The target is a bacterial NTP pyrophosphohydrolase, or possibly one domain of it: MEENYIKRIRSLVGNEYIMVNATAVVIVNDSGEVLLEKRSDNNLWGLPGGLMELNETIKEAAIREVKEETNLDVCLTRFIGVFSNPFMRWKELDYAKVFTFAFTAKVIGGELKINDHESLEMKYFAYEELPPLHSIDTIEIIEQYYNFNKIMIEGEIYDG

The starting design is a 64-residue minibinder with two helices: MREIYRELENLLREFRRFRERVREWLNVKNKKERKRQRSMLRLRAQYLFYELRDFIEYIRRFRR

This is the structural model for those sequences.
């Protein structure tokens, strides 16, 4: 049984500063409230998503992560943009620059439930009542969804 | 050692970005848009607060 990509890389390089890729997905209900999950590692909230594996496309990773964490089947509807977290130090062993590809999605099946031991709680939040978020890229992704309608790159609107 | 400087530079960069968002918000004329952007300013402030708390813990470990 092969280890996942991030575990394999860490076994080879230890605590070196590395770059990784992730996905994040904005799912809203009919009231326009966004689905968030409370993270077990820091008790802060984030979007469904996670690190990519080598054997999948970006879109496949986004859909897989949503299914794994929430049990929802989704189709991606719009590309929000690319975001980066220039330094992560929640734990000294996790020093990495994370590039996140963000999408909106529509639920096409499944029933919302906590599927992943790493999630403490999942809930839809109204925009004005958003809880503390775990990362700057999560803030910027949500900012793009509610305040802009153009592709965003690392917090800035990209107009090609 | 050099890591503490890197952490400080990251914090400074994020505070500068926060200031820029405040300046943008002050120039927004539409009342609804201004309210929506205020919510994002609160979230950015909360993020910075938690980053500073983490920085304090980093310094504590560094002394021992």
């Amino acid at each position: 049984m092969e280890e996942n990509y991030i575990k394999r890389i860490r076994s080879l390089v230890g605590n070196e500063y590395i770059m990784v890729n992730a996905t994040a997905v904005v799912i809203v209900n009919d009231s326009g409230e966004v689905l968030l999950e409370k993270r077990s590692d820091n008790n802060l909230w984030g979007l469904p998503g996670g690190l990519m594996e080598l054997n999948e496309t970006i879109k496949e990773a986004a859909i897989r992560e949503v299914k794994e964490e929430t049990n929802l089947d989704v189709c991606l509807t719009r590309f929000i943009g690319v975001f980066s977290n220039p330094f992560m130090r929640w734990k000294e062993l996790d020093y990495a620059k994370v590039f996140t590809f963000a999408f909106t999605a529509k639920v096409i099946g499944g029933e919302l439930k906590i599927n992943d031991h790493e999630s403490l709680e999942m809930k839809y939040f109204a925009y004005e009542e958003l809880p503390p978020l775990h990362s700057i890229d999560t803030i910027e992704i949500i900012e793009q969804y509610y305040n802009f309608n153009k592709i965003m790159i690392e917090g800035e609107i990209y107009d090609g | 050692m050099r890591e503490i400087y890197r952490e400080l530079e990251n914090l400074l960069r994020e505070f500068r970005r926060f200031r820029e968002r405040v300046r943008e918000w002050l120039n927004v004329k539409n009342k609804k848009e201004r309210k929506r952007q205020r919510s994002m300013l609160r979230l950015r402030a909360q993020y910075l607060f938690y980053e500073l708390r983490d920085f304090i813990e980093y310094i504590r470990r560094f002394r021992r």

The site combines a hydrophobic patch, formed by the target's Leu130, Leu133 and Ile139, with an acidic edge at Glu140 and Glu143. The binder's second helix crosses this patch, reaching from target Tyr127 to Glu92, while its first helix meets the acidic edge and target Phe87. All structures and binding effects described here come from computation, with none measured.

We begin by changing binder arginine 21 to leucine and leucine 43 to tyrosine. Arg21 forms a salt bridge with target Glu143 and a hydrogen bond to the Gly155 backbone, while Leu43 sits in the hydrophobic patch. The pair is computed to be strongly unfavorable. No reliable binding mode emerges, so there are no new contacts to inspect. Tyrosine may be too bulky for the patch, but the two effects cannot be separated.

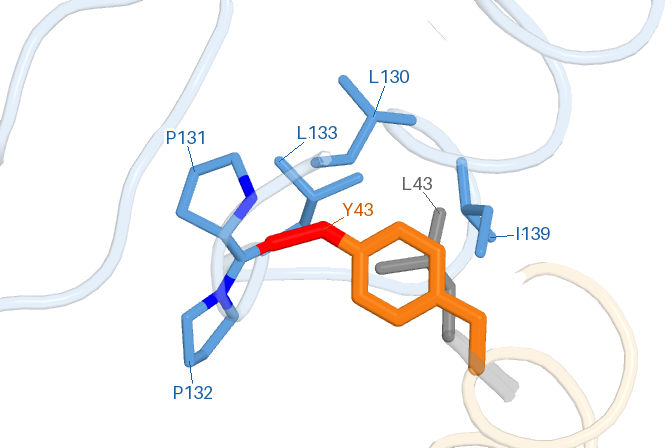
Leucine 43 to tyrosine near target Leu130, Leu133 and Ile139, with the old side chain gray, the new one orange and target residues blue. Only one of the repeated predictions is pictured each time, with dashes for its possible hydrogen bonds; the discussion ignores those that don't recur across predictions.

The next step changes arginine 6 to asparagine and glutamine 46 to asparagine. Arg6 grazes target Phe87, and Gln46 rests against target Pro132. This variant underperforms in silico, again without a dependable placement. Both replacements are shorter and less suited to a helix, which could cost reach or stability.

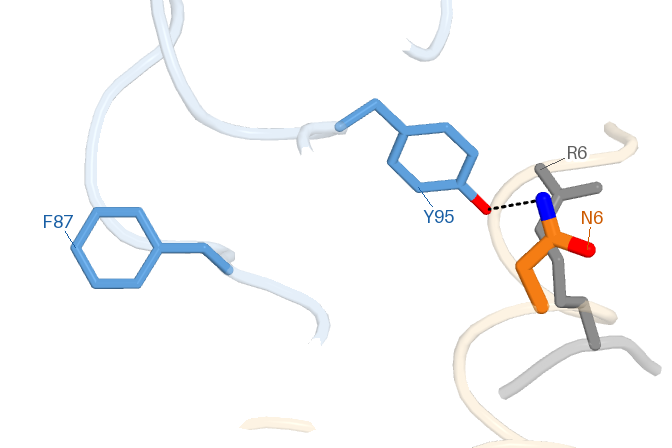
Arginine 6 to asparagine, with target Phe87 and Tyr95.

Tyrosine 50 to proline replaces a ring that leans on target Leu44. It is predicted to destabilize the complex severely, and the binder's position becomes uncertain. Proline lacks the backbone hydrogen needed for helical hydrogen bonding, so it probably distorts the second helix.

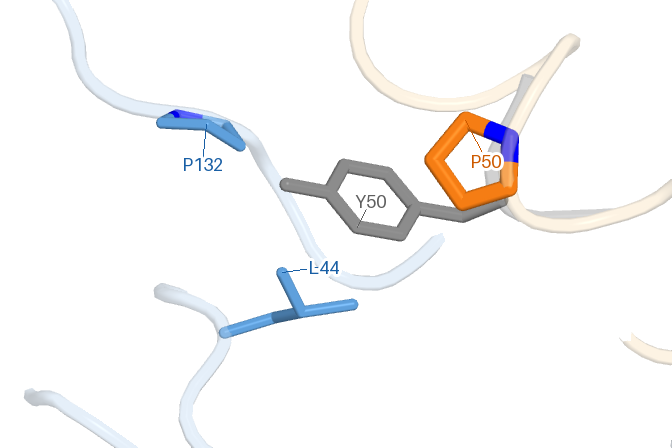
Tyrosine 50 to proline, laid onto the earlier design's pose, with target Leu44 and Pro132.

Arginine 21 to phenylalanine, on its own, replaces the partner of target Glu143 and Gly155. The prediction is essentially unchanged, and the starting design remains the current lead. Phe21 only brushes Glu143, while binder Arg6 and Arg17 gain contacts with target Tyr95 and Ile136. The salt bridge at position 21 appears dispensable here, which casts more suspicion on Tyr43 in the opening step.

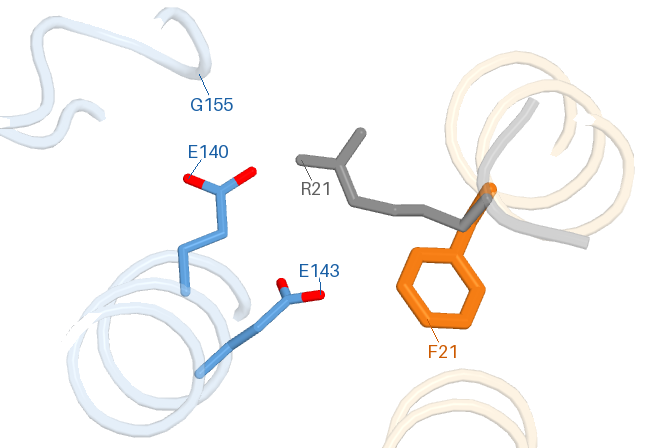
Arginine 21 to phenylalanine, with target Glu140, Glu143 and Gly155.

Now serine 39 to valine is combined with tyrosine 58 to arginine. Ser39 lies against target Tyr127, and Tyr58 lightly contacts target Arg89 and Tyr95. The pair is expected to enhance affinity greatly, and this design becomes the current lead. Val39 keeps the Tyr127 contact and plausibly offers the ring a better nonpolar surface. Arg58 ends up beside the similarly positive Arg89, which does not obviously explain a gain. Neither substitution can be credited alone.

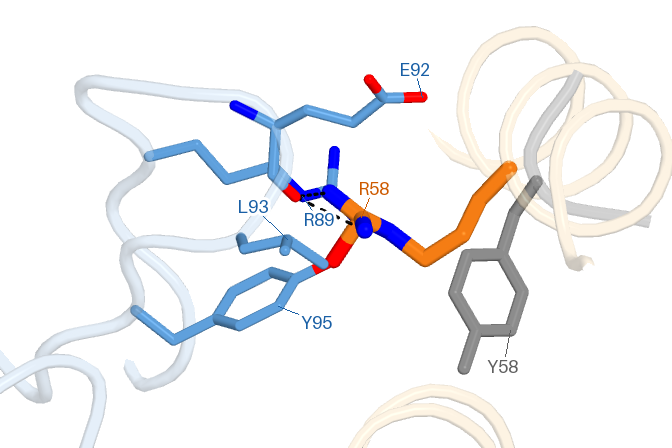
Tyrosine 58 to arginine, with target Arg89, Glu92 and Tyr95.

From this lead come arginine 6 to glutamate and leucine 43 to methionine. Arg6 now lies against target Tyr17 and Phe87, and Leu43 still touches all three patch residues. The variant comes out behind in the prediction. Glu6 trades those contacts for a hydrogen bond to target Tyr95. Met43 misses Leu130, and binder Arg42 loses its hydrogen bond to that residue's backbone. Looser packing at either position could be responsible.

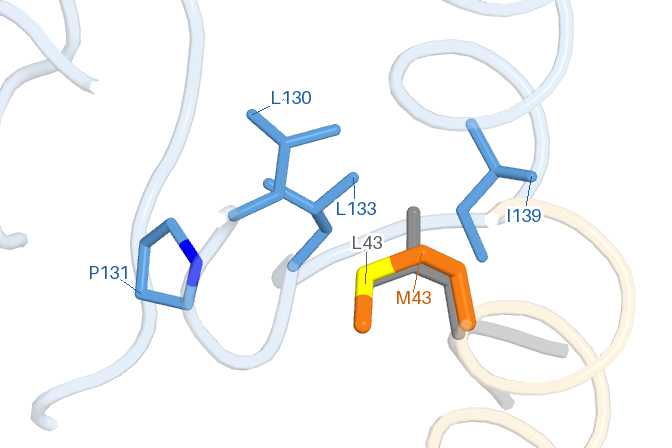
Leucine 43 to methionine, with target Leu130, Leu133 and Ile139.

Glutamate 14 to methionine and valine 39 to histidine alter a marginal contact with target Ile136 and the packing against target Tyr127. Together they are computed to be highly unfavorable. Met14 stays marginal, whereas His39 adds a hydrogen bond to the Tyr127 backbone and reaches target Glu128. However, binder Leu43 loses Leu133 and Ile139, and the Arg42 hydrogen bond disappears. The larger histidine may lever the helix away from the patch.

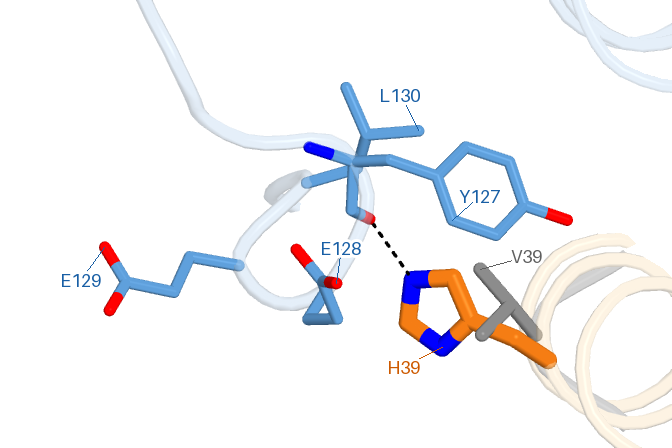
Valine 39 to histidine, with target Tyr127, Glu128 and Leu130.

The following step takes glutamate 14 to asparagine and tyrosine 50 to histidine. Glu14 skims target Ile136, and Tyr50 spans target Leu44 and Pro132. The design performs about as well as the lead in silico and is not adopted. Asn14 remains peripheral, and His50 retains only Leu44. A smaller ring seems adequate, consistent with proline having harmed the backbone.

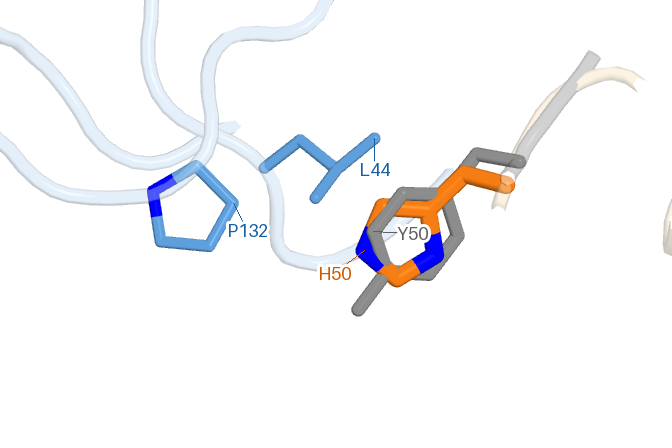
Tyrosine 50 to histidine, with target Leu44 and Pro132.

Glutamate 14 to serine comes with arginine 36 to valine. Beside Glu14's faint Ile136 contact, Arg36 does much more: it touches target Tyr127 and Asn147, hydrogen-bonding to the first through backbone and to the second through its side chain. The pair is expected to reduce affinity. Ser14 has no lasting contact, Val36 keeps only Tyr127, and binder Arg17 loses its salt bridge to target Glu140. Valine is probably too short and nonpolar to engage Asn147.

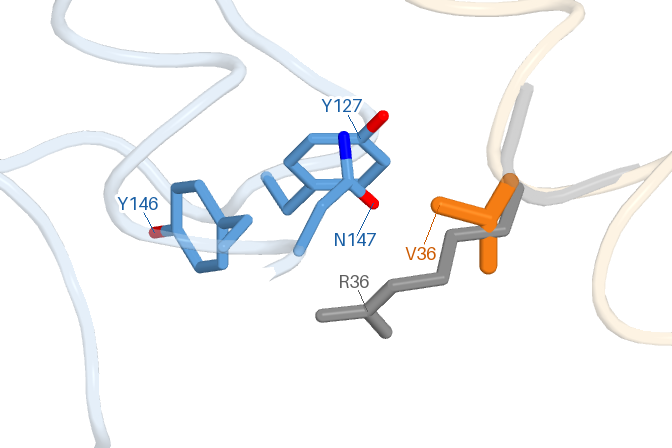
Arginine 36 to valine, with target Tyr127, Tyr146 and Asn147.

Arginine 6 to asparagine returns, this time with arginine 42 to glutamate. Arg6 contacts target Tyr17 and Phe87, and Arg42 donates a hydrogen bond to the target's Leu130 backbone. The combination is predicted to destabilize the complex. Asn6 keeps Phe87 and bonds to Tyr95 but loses Tyr17, while Glu42 disengages. Glutamate cannot donate to a backbone carbonyl and may be repelled by nearby target Glu128 and Glu129, though Asn6 could also contribute.

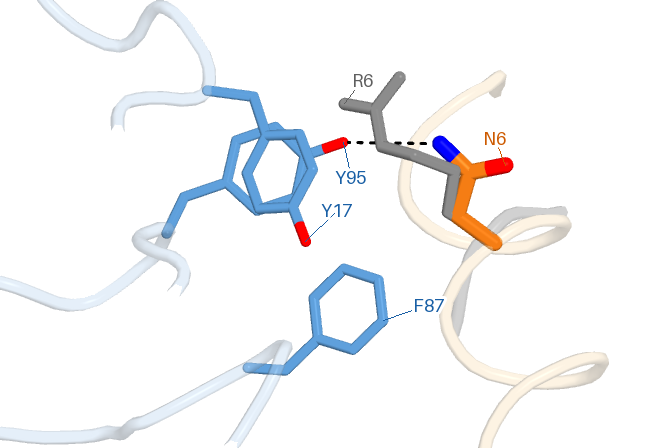
Arginine 6 to asparagine, with target Tyr17, Phe87 and Tyr95.

Next are glutamate 3 to tyrosine and leucine 43 to arginine, replacing contacts with target Tyr95 and the hydrophobic patch, respectively. The variant falls far behind in the prediction. Tyr3 keeps Tyr95 and bonds to the target's Asn15 backbone. Arg43 bonds to the backbone of target Leu130 and Pro131 but gives up leucine's packing, and Arg42 loses its bond. Extra hydrogen bonds seem a poor exchange for covering the patch.

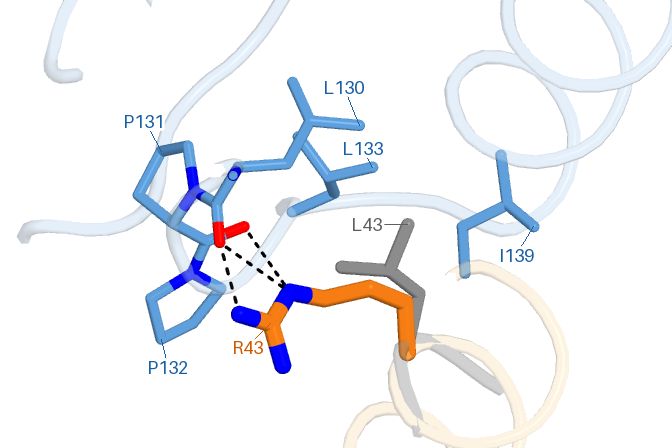
Leucine 43 to arginine, with target Leu130, Pro131, Leu133 and Ile139.

Glutamate 3 to aspartate and asparagine 10 to alanine shorten side chains that touch target Tyr95 and Phe87, respectively. The result is computed to be neutral, leaving the lead in place. Both contacts fade to light touches, suggesting that neither carries much of the interface.

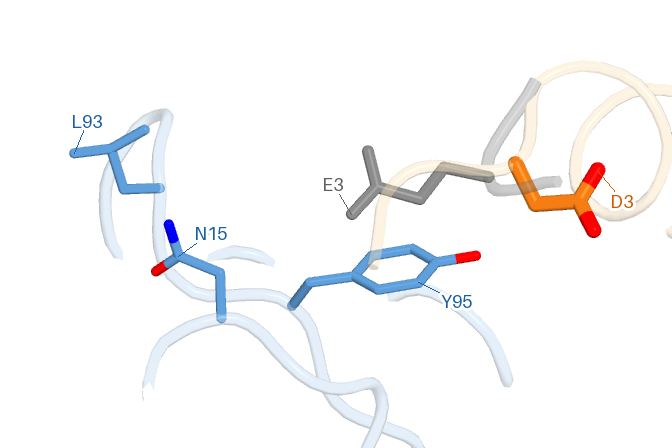
Glutamate 3 to aspartate, with target Asn15, Leu93 and Tyr95.

Another step pairs arginine 2 to glutamine with arginine 44 to tyrosine. Arg2 has no regular target partner, and Arg44 forms a salt bridge with target Glu143. Predicted affinity hardly moves, so the lead stands. Gln2 stays free, while Tyr44 spreads over target Ile136, Ile139 and Glu140 and hydrogen-bonds to Glu143. The added packing may simply offset the lost charge pair.

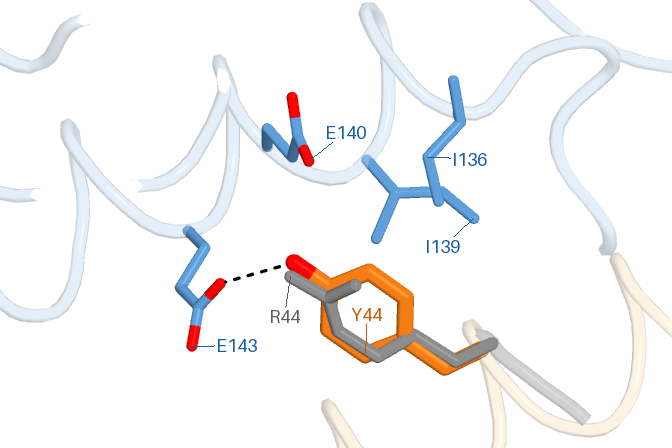
Arginine 44 to tyrosine, with target Ile136, Ile139, Glu140 and Glu143.

Glutamate 7 to glutamine removes the charge from a residue that, in the lead, only grazes target Phe87 and Arg89. It outperforms the lead in silico and is carried forward. Gln7 settles against Phe87, binder Glu3 also reaches that ring, and binder Glu51 forms a salt bridge with Arg89. With only one substitution, the attribution is clear. The likely reason is that a neutral amide is easier to bury beside an aromatic ring than a carboxylate.

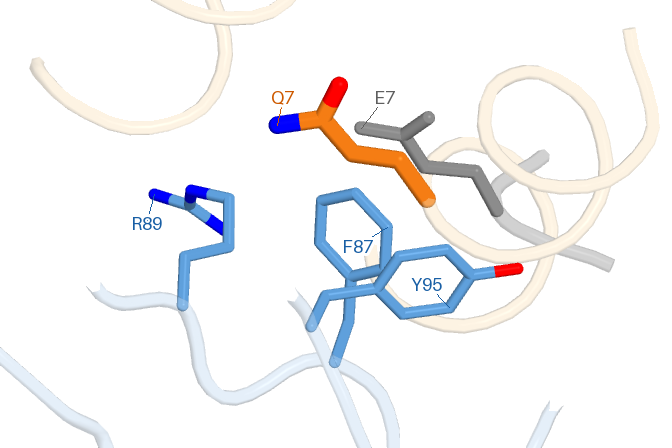
Glutamate 7 to glutamine, with target Phe87, Arg89 and Tyr95.

Leucine 52 to serine and phenylalanine 55 to tryptophan change two residues with no persistent target contact. The pair is predicted to stabilize the complex, and it joins the current lead. Neither new side chain engages the target, so the contacts do not explain the gain. An effect on how the binder's helices sit together is possible.

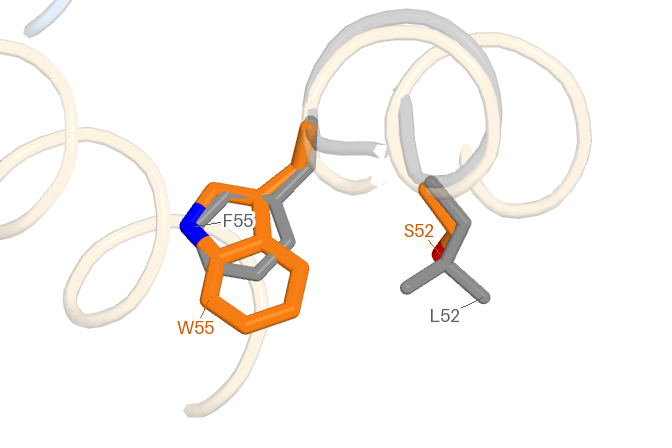
Leucine 52 to serine and phenylalanine 55 to tryptophan, with no target residue close enough to be drawn.

Arginine 21 to glutamate and glutamate 51 to phenylalanine replace the salt-bridge partners of target Glu143 and Arg89. They are expected to reduce affinity sharply. Glu21 disengages, and Phe51 lies against target Phe87. Since a neutral residue was tolerated at position 21, the trouble may be negative charge facing the acidic edge, the lost Arg89 pairing, or both.

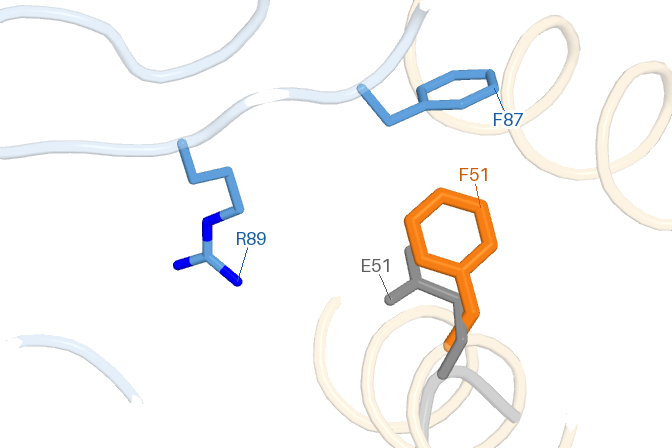
Glutamate 51 to phenylalanine, with target Phe87 and Arg89.

Arginine 36 to lysine changes the residue spanning target Tyr127 and Asn147. It comes out level in the prediction and is not retained. Lys36 preserves those contacts and adds a hydrogen bond to the target's Tyr146 backbone. Either long, positive donor seems to serve.

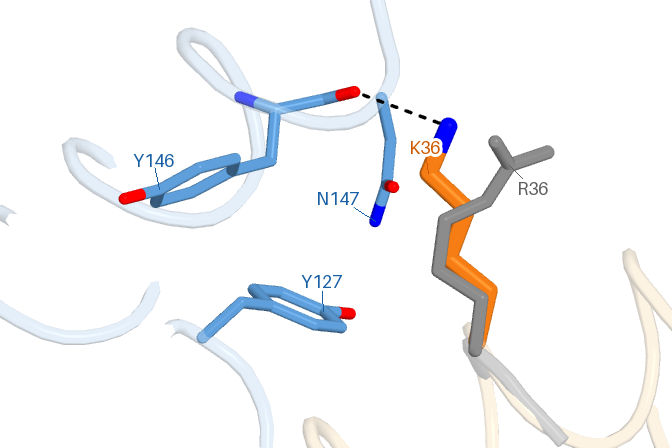
Arginine 36 to lysine, with target Tyr127, Tyr146 and Asn147.

Arginine 36 to glutamate is then tried with leucine 43 to isoleucine, affecting the Tyr127 and Asn147 contacts and the patch. The pair is computed to be unfavorable. Ile43 keeps all three patch contacts, but Glu36, like valine, loses Asn147. That shared loss points toward position 36, although isoleucine's different branching may also matter.

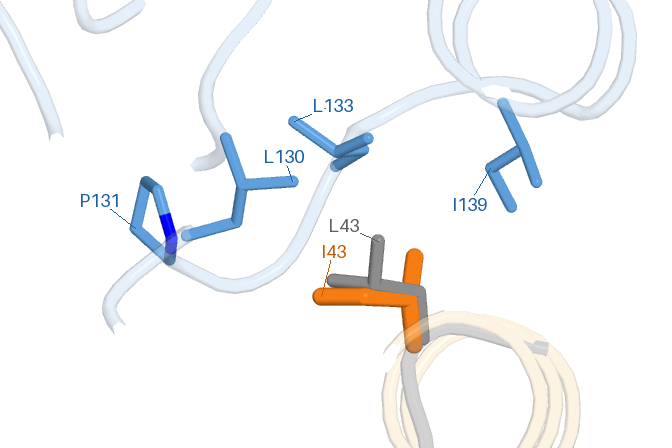
Leucine 43 to isoleucine, with target Leu130, Leu133 and Ile139.

The best design overall carries Gln7, Val39, Ser52, Trp55 and Arg58, and comes out far ahead of the start in the prediction, with a confidently modelled interface: MREIYRQLENLLREFRRFRERVREWLNVKNKKERKRQRVMLRLRAQYLFYESRDWIERIRRFRR

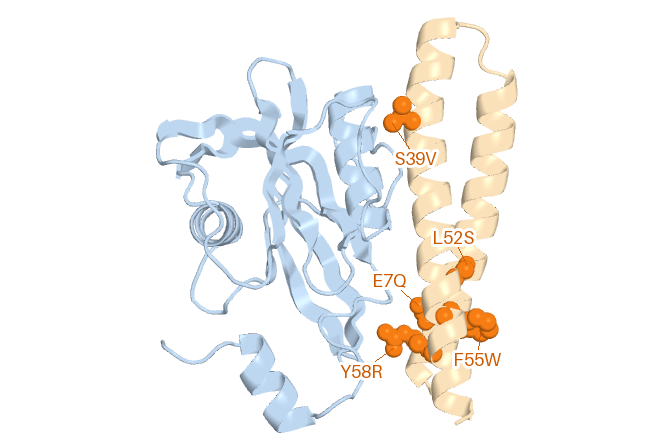
The whole final complex, with the target pale blue, the binder pale orange and side chains that differ from the start as orange spheres.

For this target, the predictions favor an unbroken second helix that places leucine at position 43 on the target's Leu130, Leu133 and Ile139. Every replacement there fared worse, though always alongside another substitution. Around it, they favor a compact nonpolar residue at 39 against target Tyr127, arginine or lysine at 36 reaching target Asn147, and arginine at 42 for the Leu130 backbone. Near target Phe87, they favor neutral glutamine at 7 and retaining arginine at 6, with glutamate at 51 paired to target Arg89.

Binder positions 21 and 44 accept either arginine or an aromatic residue beside the acidic edge, and position 50 accepts tyrosine or histidine. The computed results argue against proline at 50 and, less directly, against bulk at 39, large polar residues at 43, and negative charge at 21, 36 or 42, especially where a new contact comes at the expense of the hydrophobic patch.